A binder for this site on the phage tail terminator-like protein from Bradyrhizobium faced a mixed chemical problem. The target's strands and loops placed small nonpolar side chains (alanine, valine and proline) beside serines and charged residues, so a partner had to cover greasy surface without stripping water from polar groups and leaving them unpaired.

Target sequence: MARQAVIDAVKARLGDVFNGCPVLDQDTTAQGAADGSMYLVLQFPVANERQITIGAPGANLWREEGAFRLVLSVRTGDPLAPATTLIDQARAIFRGKQFAGVTTFAPSPAVQGDPQFVGGTRVELSSAVPYQSDFFA

Starting minibinder, 64 residues: DDEEEEVERLVEEFREAIRQGKPKEAKEVFFKIFDLAKKSGDEDIGKRFFIALNEFVDFLKRNQ

The predicted pose of the binder on its target:
Amino acid sequence: MARQAVIDAVKARLGDVFNGCPVLDQDTTAQGAADGSMYLVLQFPVANERQITIGAPGANLWREEGAFRLVLSVRTGDPLAPATTLIDQARAIFRGKQFAGVTTFAPSPAVQGDPQFVGGTRVELSSAVPYQSDFFA
Amino acid sequence: DDEEEEVERLVEEFREAIRQGKPKEAKEVFFKIFDLAKKSGDEDIGKRFFIALNEFVDFLKRNQ
Repeated sequence: MARQAVIDAVKARLGDVFNGCPVLDQDTTAQGAADGSMYLVLQFPVANERQITIGAPGANLWREEGAFRLVLSVRTGDPLAPATTLIDQARAIFRGKQFAGVTTFAPSPAVQGDPQFVGGTRVELSSAVPYQSDFFA
Repeated sequence: DDEEEEVERLVEEFREAIRQGKPKEAKEVFFKIFDLAKKSGDEDIGKRFFIALNEFVDFLKRNQ
């Protein structure tokens, strides 16, 4: 799982520049969809840490590498054009950026989930954003 | 091109590690795919990275 510093940096950047719909995380996901409106879910499914310098204990540069997912959830039957616009905007926020000690690379093209596999009441548009974050430890 | 051939080879190696139930090997190969996605803005490499990420997450869930 990503370090909290990375999670906080990505959430803060979304909060600063993304206002097209509510942004939910694992702590708020159950509460954010009561009216069936569109929302963006931020997930951190994978991370790895490796030492990139050889030095004394506590005196090394480490690199976290991983991906986070931008998952836009939309009510089945609603028009998709607003959703494709919002996922494009969310992806652009992280395309080749550096912020708060995080570097994000090219977000994957957005993929629409098959309604059969997501429970039928929601349509998901998602993208994976590769990132790295260096830290001293 | 060379990057697309490389990512195809890595995806096959990655899926073979998954089939053999080798989480360390699968992780190593996944991060080679990650390195290509990090360097490339190519749409096809980005799609393969996204698919590989989903396959890796599913594999880790099955092997807990």

All structures and outcomes described here were computed, and experiments might show different effects on binding. The binder met the target through its second and third helices, and each round made substitutions in the current lead, initially the starting design.

## Round 1: positions 38 and 54

The first variant had phenylalanine in place of Lys38 and glutamine in place of Asn54. On helix 2, Lys38 formed a salt bridge with target Glu65, hydrogen-bonded to target Gln132 and lay against target Phe105. On helix 3, Asn54 grazed target Arg69.

Predicted affinity fell sharply, and no reliable complex emerged. A rigid ring may have fitted poorly in the lysine's partly polar surroundings, although the glutamine could also have contributed.

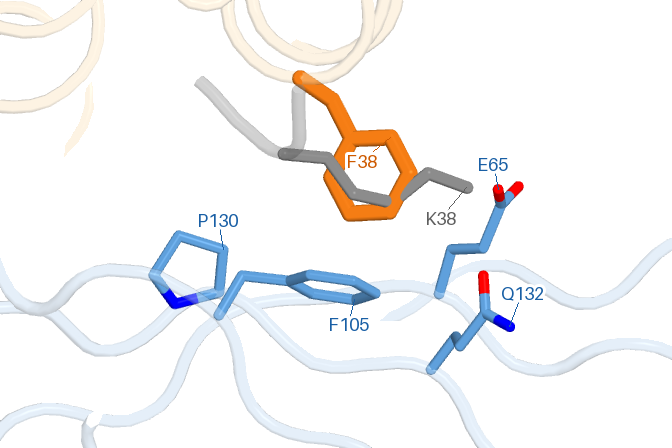
Phenylalanine in place of Lys38 near target Glu65, Phe105 and Gln132, with the old side chain gray, the new one orange and target residues blue. Throughout, dashed lines are the polar contacts of just the one model drawn; the text counts only contacts that most of the models share.

## Round 2: positions 27, 31 and 53

Glutamate went in place of Lys27, histidine in place of Phe31 and isoleucine in place of Leu53. Lys27 hydrogen-bonded to target Asn48, Phe31 touched target Asn48 and Glu65, and Leu53 reached from helix 3 to target Pro45, Val46, Ala67 and Arg69.

The variant greatly underperformed in silico, and its placement was uncertain. Charge reversal, a more polar ring and branching near the helix backbone were all plausible causes.

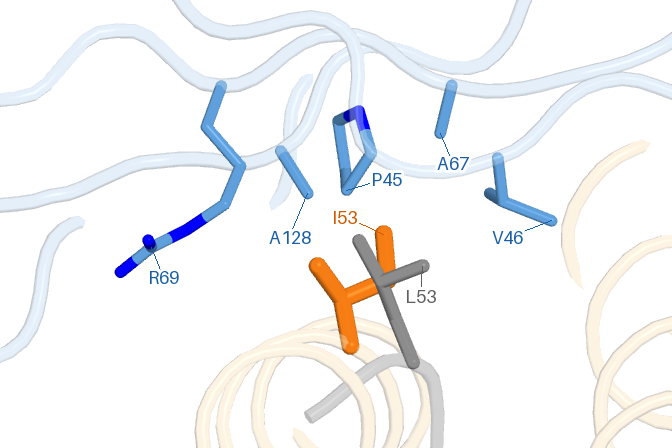
Isoleucine in place of Leu53, beside target Pro45, Val46, Ala67 and Arg69.

## Round 3: positions 43 and 53

This round put isoleucine in place of Glu43, which rested on target Pro109, and arginine in place of Leu53, which covered the patch around target Val46 and Ala67.

The predicted effect was strongly negative, with no dependable binding geometry. Arginine probably brought an unwelcome charge onto nonpolar surface next to target Arg69, though it was not tested alone.

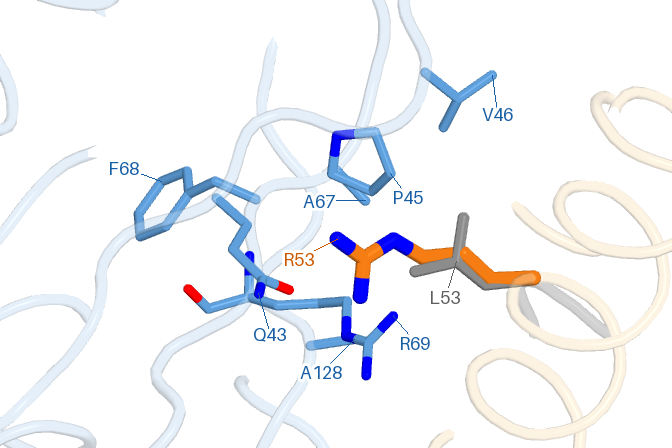
Arginine in place of Leu53, overlaid on the current lead's pose near target Val46, Ala67 and Arg69.

## Round 4: positions 46, 49 and 56

Helix 3 received asparagine in place of Gly46, glycine in place of Phe49 and methionine in place of Phe56. Gly46 skimmed target Ser108 and Pro109, Phe49 covered target Ala67, Ala128 and Pro130, and Phe56 met target Val46.

Predicted binding was greatly reduced, and the contacts could not be assigned. Among the possible causes, removing the Phe49 ring would have left a cavity, and glycine tends to loosen helices.

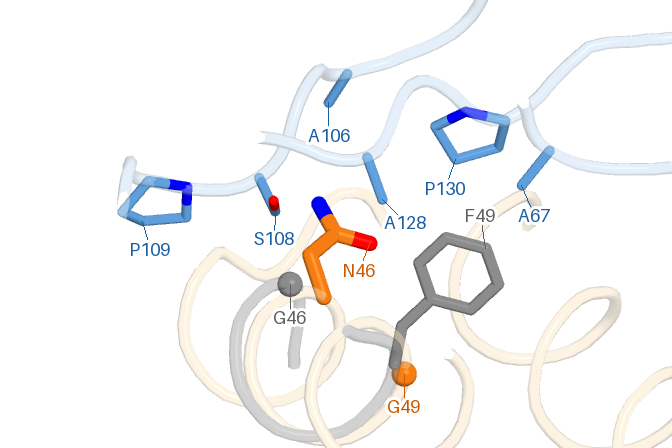
Glycine in place of Phe49 and asparagine in place of Gly46, with target Ala67, Ser108, Pro109 and Pro130.

## Round 5: positions 31, 56 and 57

The substitutions were glutamine in place of Phe31, alanine in place of Phe56 and leucine in place of Val57. On the target, Phe31 touched Asn48 and Glu65, while the other two touched Val46 and Pro45, respectively.

Predicted affinity decreased. Gln31 hydrogen-bonded to target Asn48 and Glu65, and Leu57 reached target Pro45 and Arg69, but Ala56 made no lasting contact. The new interactions apparently did not repay the loss of two aromatic rings.

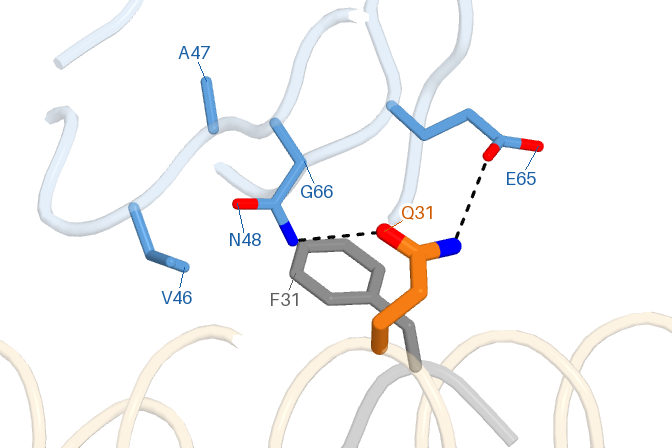
Glutamine in place of Phe31, near target Asn48 and Glu65.

## Round 6: positions 34, 38 and 53

Next came isoleucine in place of Phe34, leucine in place of Lys38 and isoleucine in place of Leu53. Phe34 lay across target Glu65, Gly66 and Pro130, Lys38 paired with that same glutamate, and Leu53 sat on the target's Val46 patch.

Predicted affinity fell steeply, leaving no trustworthy model of the complex. Isoleucine at 53 had now featured in two large losses, but removing a flat ring from above target Gly66 was an equally credible cause.

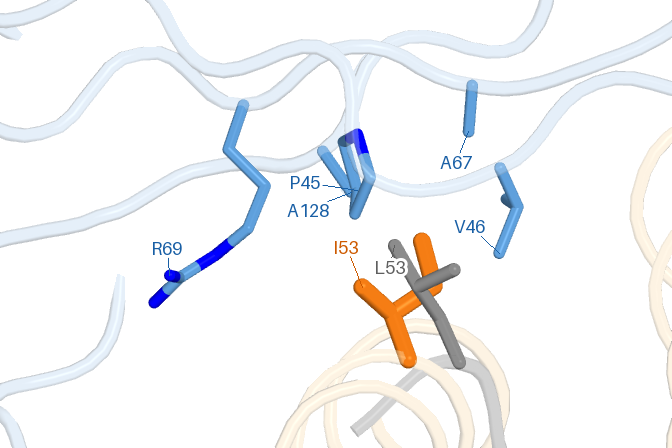
Isoleucine in place of Leu53, among target Pro45, Val46, Ala67, Arg69 and Ala128.

## Round 7: positions 46, 50 and 54

This variant carried serine in place of Gly46, leucine in place of Phe50 and glycine in place of Asn54. Phe50 spanned target Val111, Ser126, Ser127 and Ala128, whereas the other two made only glancing contact.

It underperformed the current lead in silico. Leu50 kept the ring's partners, and both it and Ser46 touched target Ser108, while Leu53 shifted from target Val46 to Ala128. These contacts did not clearly explain the loss; glycine may have destabilized helix 3.

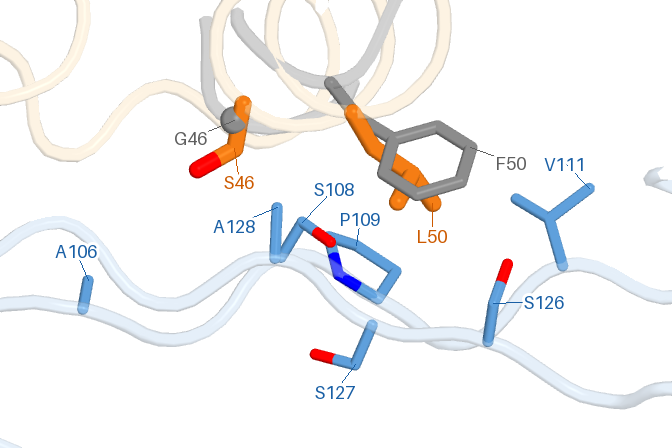
Leucine in place of Phe50 and serine in place of Gly46, facing target Ser108, Val111 and Ser126 to Ala128.

## Round 8: positions 34 and 43

Tryptophan was tried in place of Phe34, with aspartate in place of Glu43. The phenylalanine covered target Glu65, Gly66 and Pro130, and the glutamate leaned on target Pro109.

Predicted binding was much reduced, and the binder could not be placed with confidence. The larger indole ring may have lacked room so close to the target's backbone.

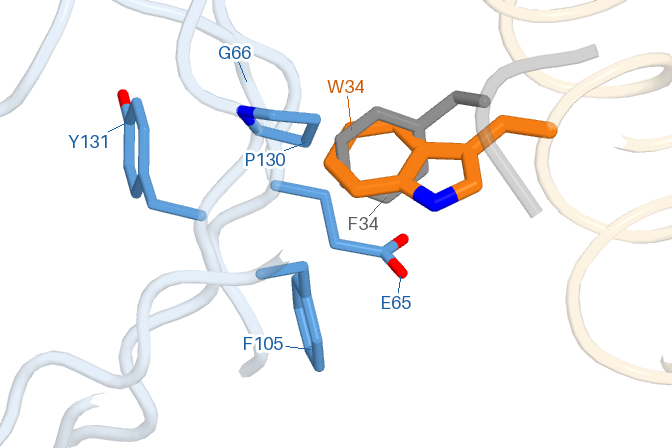
Tryptophan in place of Phe34, near target Glu65, Gly66 and Pro130.

## Round 9: positions 36 and 50

Valine went in place of Leu36, which had no stable target contact, and histidine in place of Phe50, which lay over target Val111 and Ser126 to Ala128.

Predicted affinity rose, and both substitutions entered the current lead. His50 retained the contacts with target Ser126 to Ala128 and hydrogen-bonded to target Ser108, while Val36 stayed off the interface. A ring able to hydrogen-bond plausibly suited this serine-rich patch, although an indirect effect of valine remained possible.

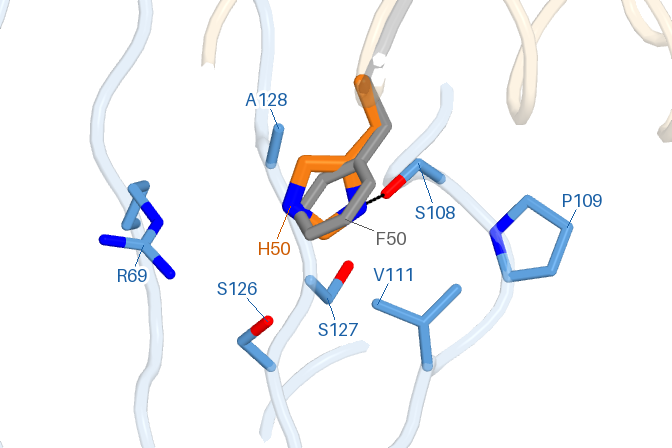
Histidine in place of Phe50, with target Ser108, Val111 and Ser126 to Ala128.

## Round 10: positions 43, 47 and 54

The round combined methionine in place of Glu43, proline in place of Lys47 and glutamine in place of Asn54. Glu43 and Lys47 both touched target Pro109, and Asn54 brushed target Arg69.

The predicted effect was heavily negative. Met43 lost its hold on the target, Pro47 still met target Pro109, and Gln54 remained marginal. Since proline lacks the amide hydrogen used in helical bonding, strain in helix 3 may have mattered more than these small contact changes.

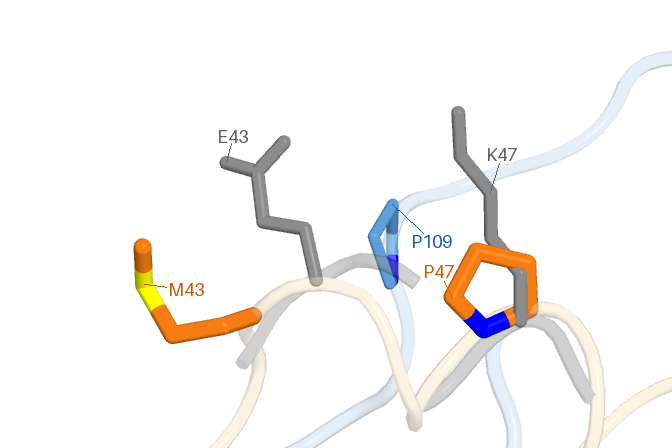
Proline in place of Lys47 and methionine in place of Glu43, beside target Pro109.

## Round 11: positions 43, 47 and 53

Aspartate in place of Glu43 and leucine in place of Lys47 altered two neighbors of target Pro109. They came with methionine in place of Leu53, which by then touched target Pro45, Val46 and Arg69.

This design outperformed the current lead in silico and replaced it. Met53 kept those partners and added target Ala128, Asp43 stayed on target Pro109, and Leu47 hardly engaged. Flexible, nonpolar methionine may have followed the surface more closely, but the gain belonged to the three together. Aspartate's presence here also pointed to tryptophan as the likelier problem in round 8.

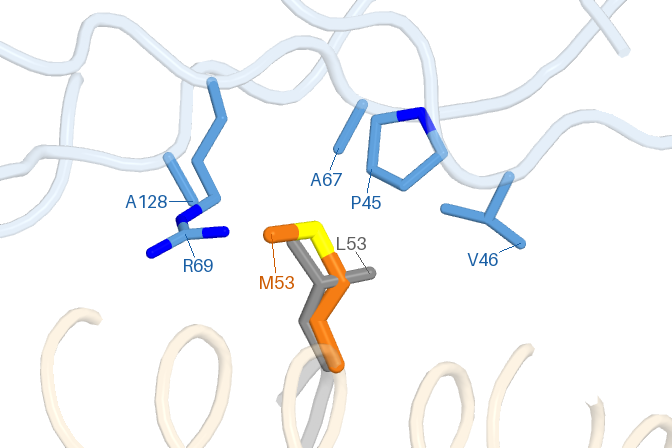
Methionine in place of Leu53, with target Pro45, Val46, Arg69 and Ala128.

## Round 12: positions 54 and 56

Glutamate was introduced in place of Asn54, at the fringe of target Arg69, and tryptophan in place of Phe56, which rested on target Val46.

Predicted affinity decreased, even though Glu54 formed a salt bridge with target Arg69 and Trp56 kept the valine contact. The contacts offered no clear explanation.

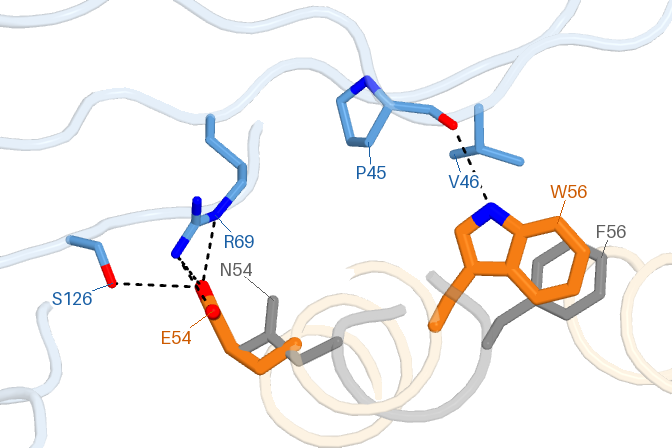
Tryptophan in place of Phe56 and glutamate in place of Asn54, near target Val46 and Arg69.

## Round 13: positions 41 and 53

Alanine stood in place of Gly41, a loop residue that grazed target Ala106, and lysine in place of Met53, which contacted target Pro45, Val46, Arg69 and Ala128.

A large fall in predicted affinity followed, with no reliable bound arrangement. As in round 3, a positive charge on nonpolar surface beside target Arg69 was the probable cause.

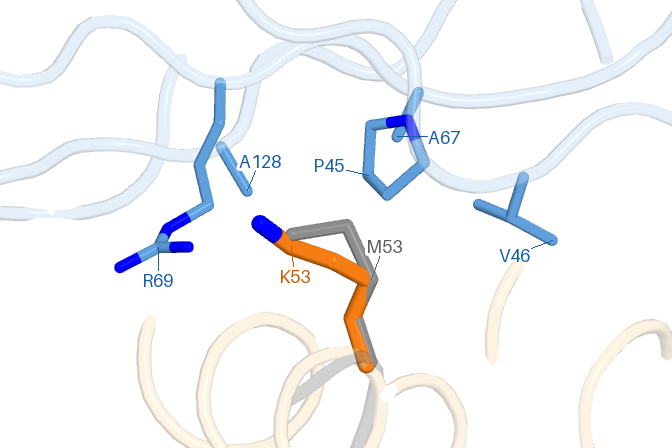
Lysine in place of Met53, overlaid on the current lead's pose near target Val46, Arg69 and Ala128.

## Round 14: positions 46, 47 and 49

This variant had alanine in place of Gly46, methionine in place of Leu47 and serine in place of Phe49. Gly46 and Leu47 skimmed the target loop around Pro109, while Phe49 pressed against target Ala67, Ala128 and Pro130.

It underperformed in silico by a wide margin, and its interface was unresolved. Together with round 4, this suggested that position 49 needed nonpolar bulk, although both rounds also replaced Gly46.

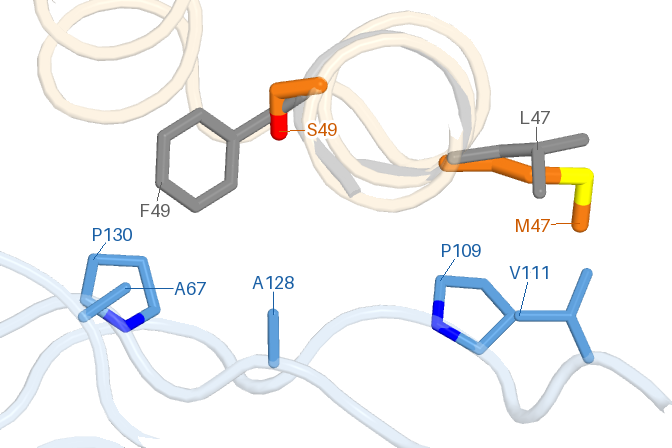
Methionine in place of Leu47 and serine in place of Phe49, with target Ala67, Pro109, Ala128 and Pro130.

## Round 15: positions 38 and 40

Valine went in place of Lys38, the partner of target Glu65 and Gln132, and glutamine in place of Ser40, a loop residue just within reach of target Ala106.

Predicted binding was essentially unchanged, so the current lead stayed. Val38 nestled against target Phe105 and Pro130, Gln40 made no steady contact, and Asn54 gained a hydrogen bond to target Arg69. The salt bridge thus appeared replaceable, perhaps offset by nonpolar packing and by removal of a positive charge near target Arg63.

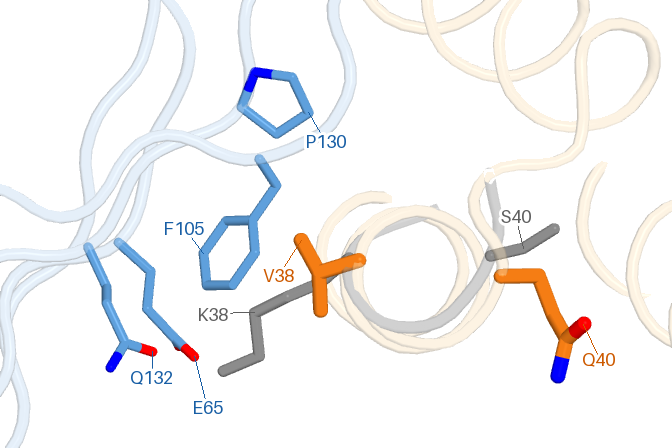
Valine in place of Lys38 and glutamine in place of Ser40, with target Glu65, Phe105, Pro130 and Gln132.

## Round 16: positions 54, 56 and 57

Helix 3 took aspartate in place of Asn54, tyrosine in place of Phe56 and serine in place of Val57. Asn54 lightly touched target Arg69, Phe56 lay on target Val46, and Val57 met target Pro45.

Predicted affinity increased, and all three were carried forward. Asp54 formed a salt bridge with target Arg69, Tyr56 stayed on target Val46, Ser57 made only faint contact, and Met53 added target Ala67. Because round 12 had also gained a salt bridge, the difference may have lain in the shorter acid or its accompanying substitutions.

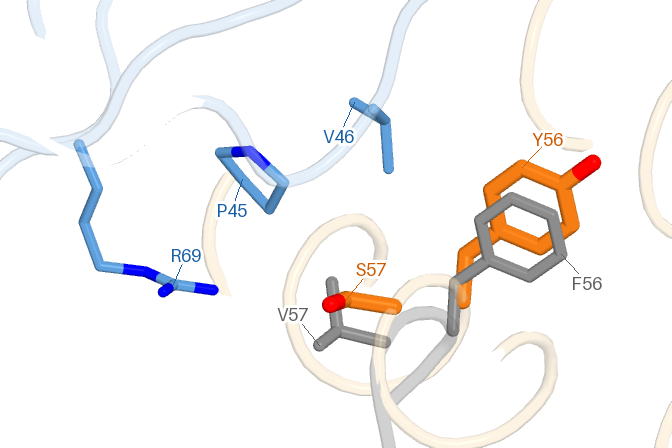
Serine in place of Val57 and tyrosine in place of Phe56, near target Pro45, Val46 and Arg69.

## Round 17: positions 29 and 41

Threonine was put in place of Val29, which had no persistent target contact, and alanine in place of Gly41, at the edge of target Ala106.

The predicted effect was about neutral, and neither substitution was kept. Thr29 stayed off the interface and Ala41 remained peripheral, which supported lysine as the main liability in round 13.

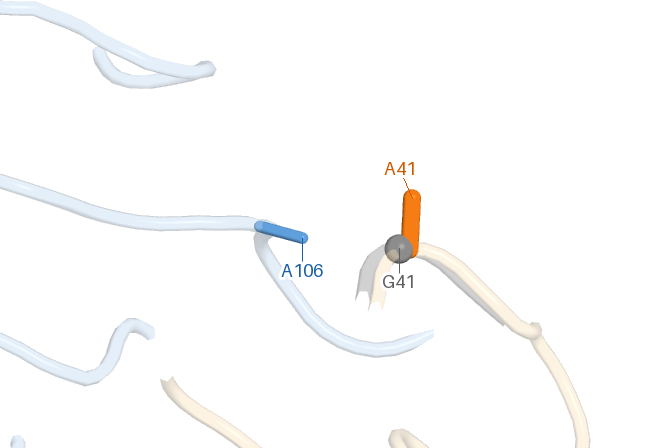
Alanine in place of Gly41, beside target Ala106.

## What the predictions favored

The best design came from round 16 and far outperformed the start in silico. It carried Val36, Asp43, Leu47, His50, Met53, Asp54, Tyr56 and Ser57, and its interface was modelled with confidence.

Final sequence: DDEEEEVERLVEEFREAIRQGKPKEAKEVFFKIFDVAKKSGDDDIGLRFHIAMDEYSDFLKRNQ

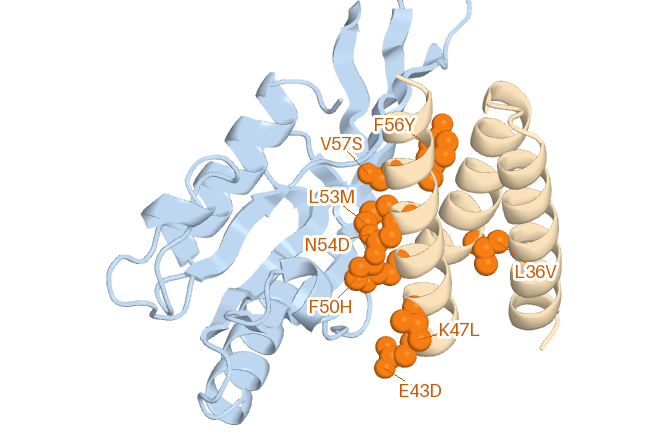
The final complex, with the target pale blue, the binder pale orange and side chains that differ from the start as orange spheres.

Since substitutions always came in groups, preferences at single positions remained inferences. The predictions favored an aromatic core on the binder: Phe30 and Tyr56 on target Val46, Phe31 on target Asn48 and Glu65, Phe34 over target Gly66, and Phe49 against target Ala67 and Pro130. Beside it, they favored a flexible nonpolar side chain at 53, a hydrogen-bonding ring at 50 for target Ser108, and a short acid at 54 for target Arg69. Lys27 kept its hydrogen bond to target Asn48, and position 38 accommodated lysine or valine.

The predictions disfavored designs with a positive charge or isoleucine at 53, a small residue at 49, isoleucine or tryptophan at 34, polar replacements at 31, phenylalanine or leucine at 38, loss of the ring at 56, or a new proline or glycine within helix 3.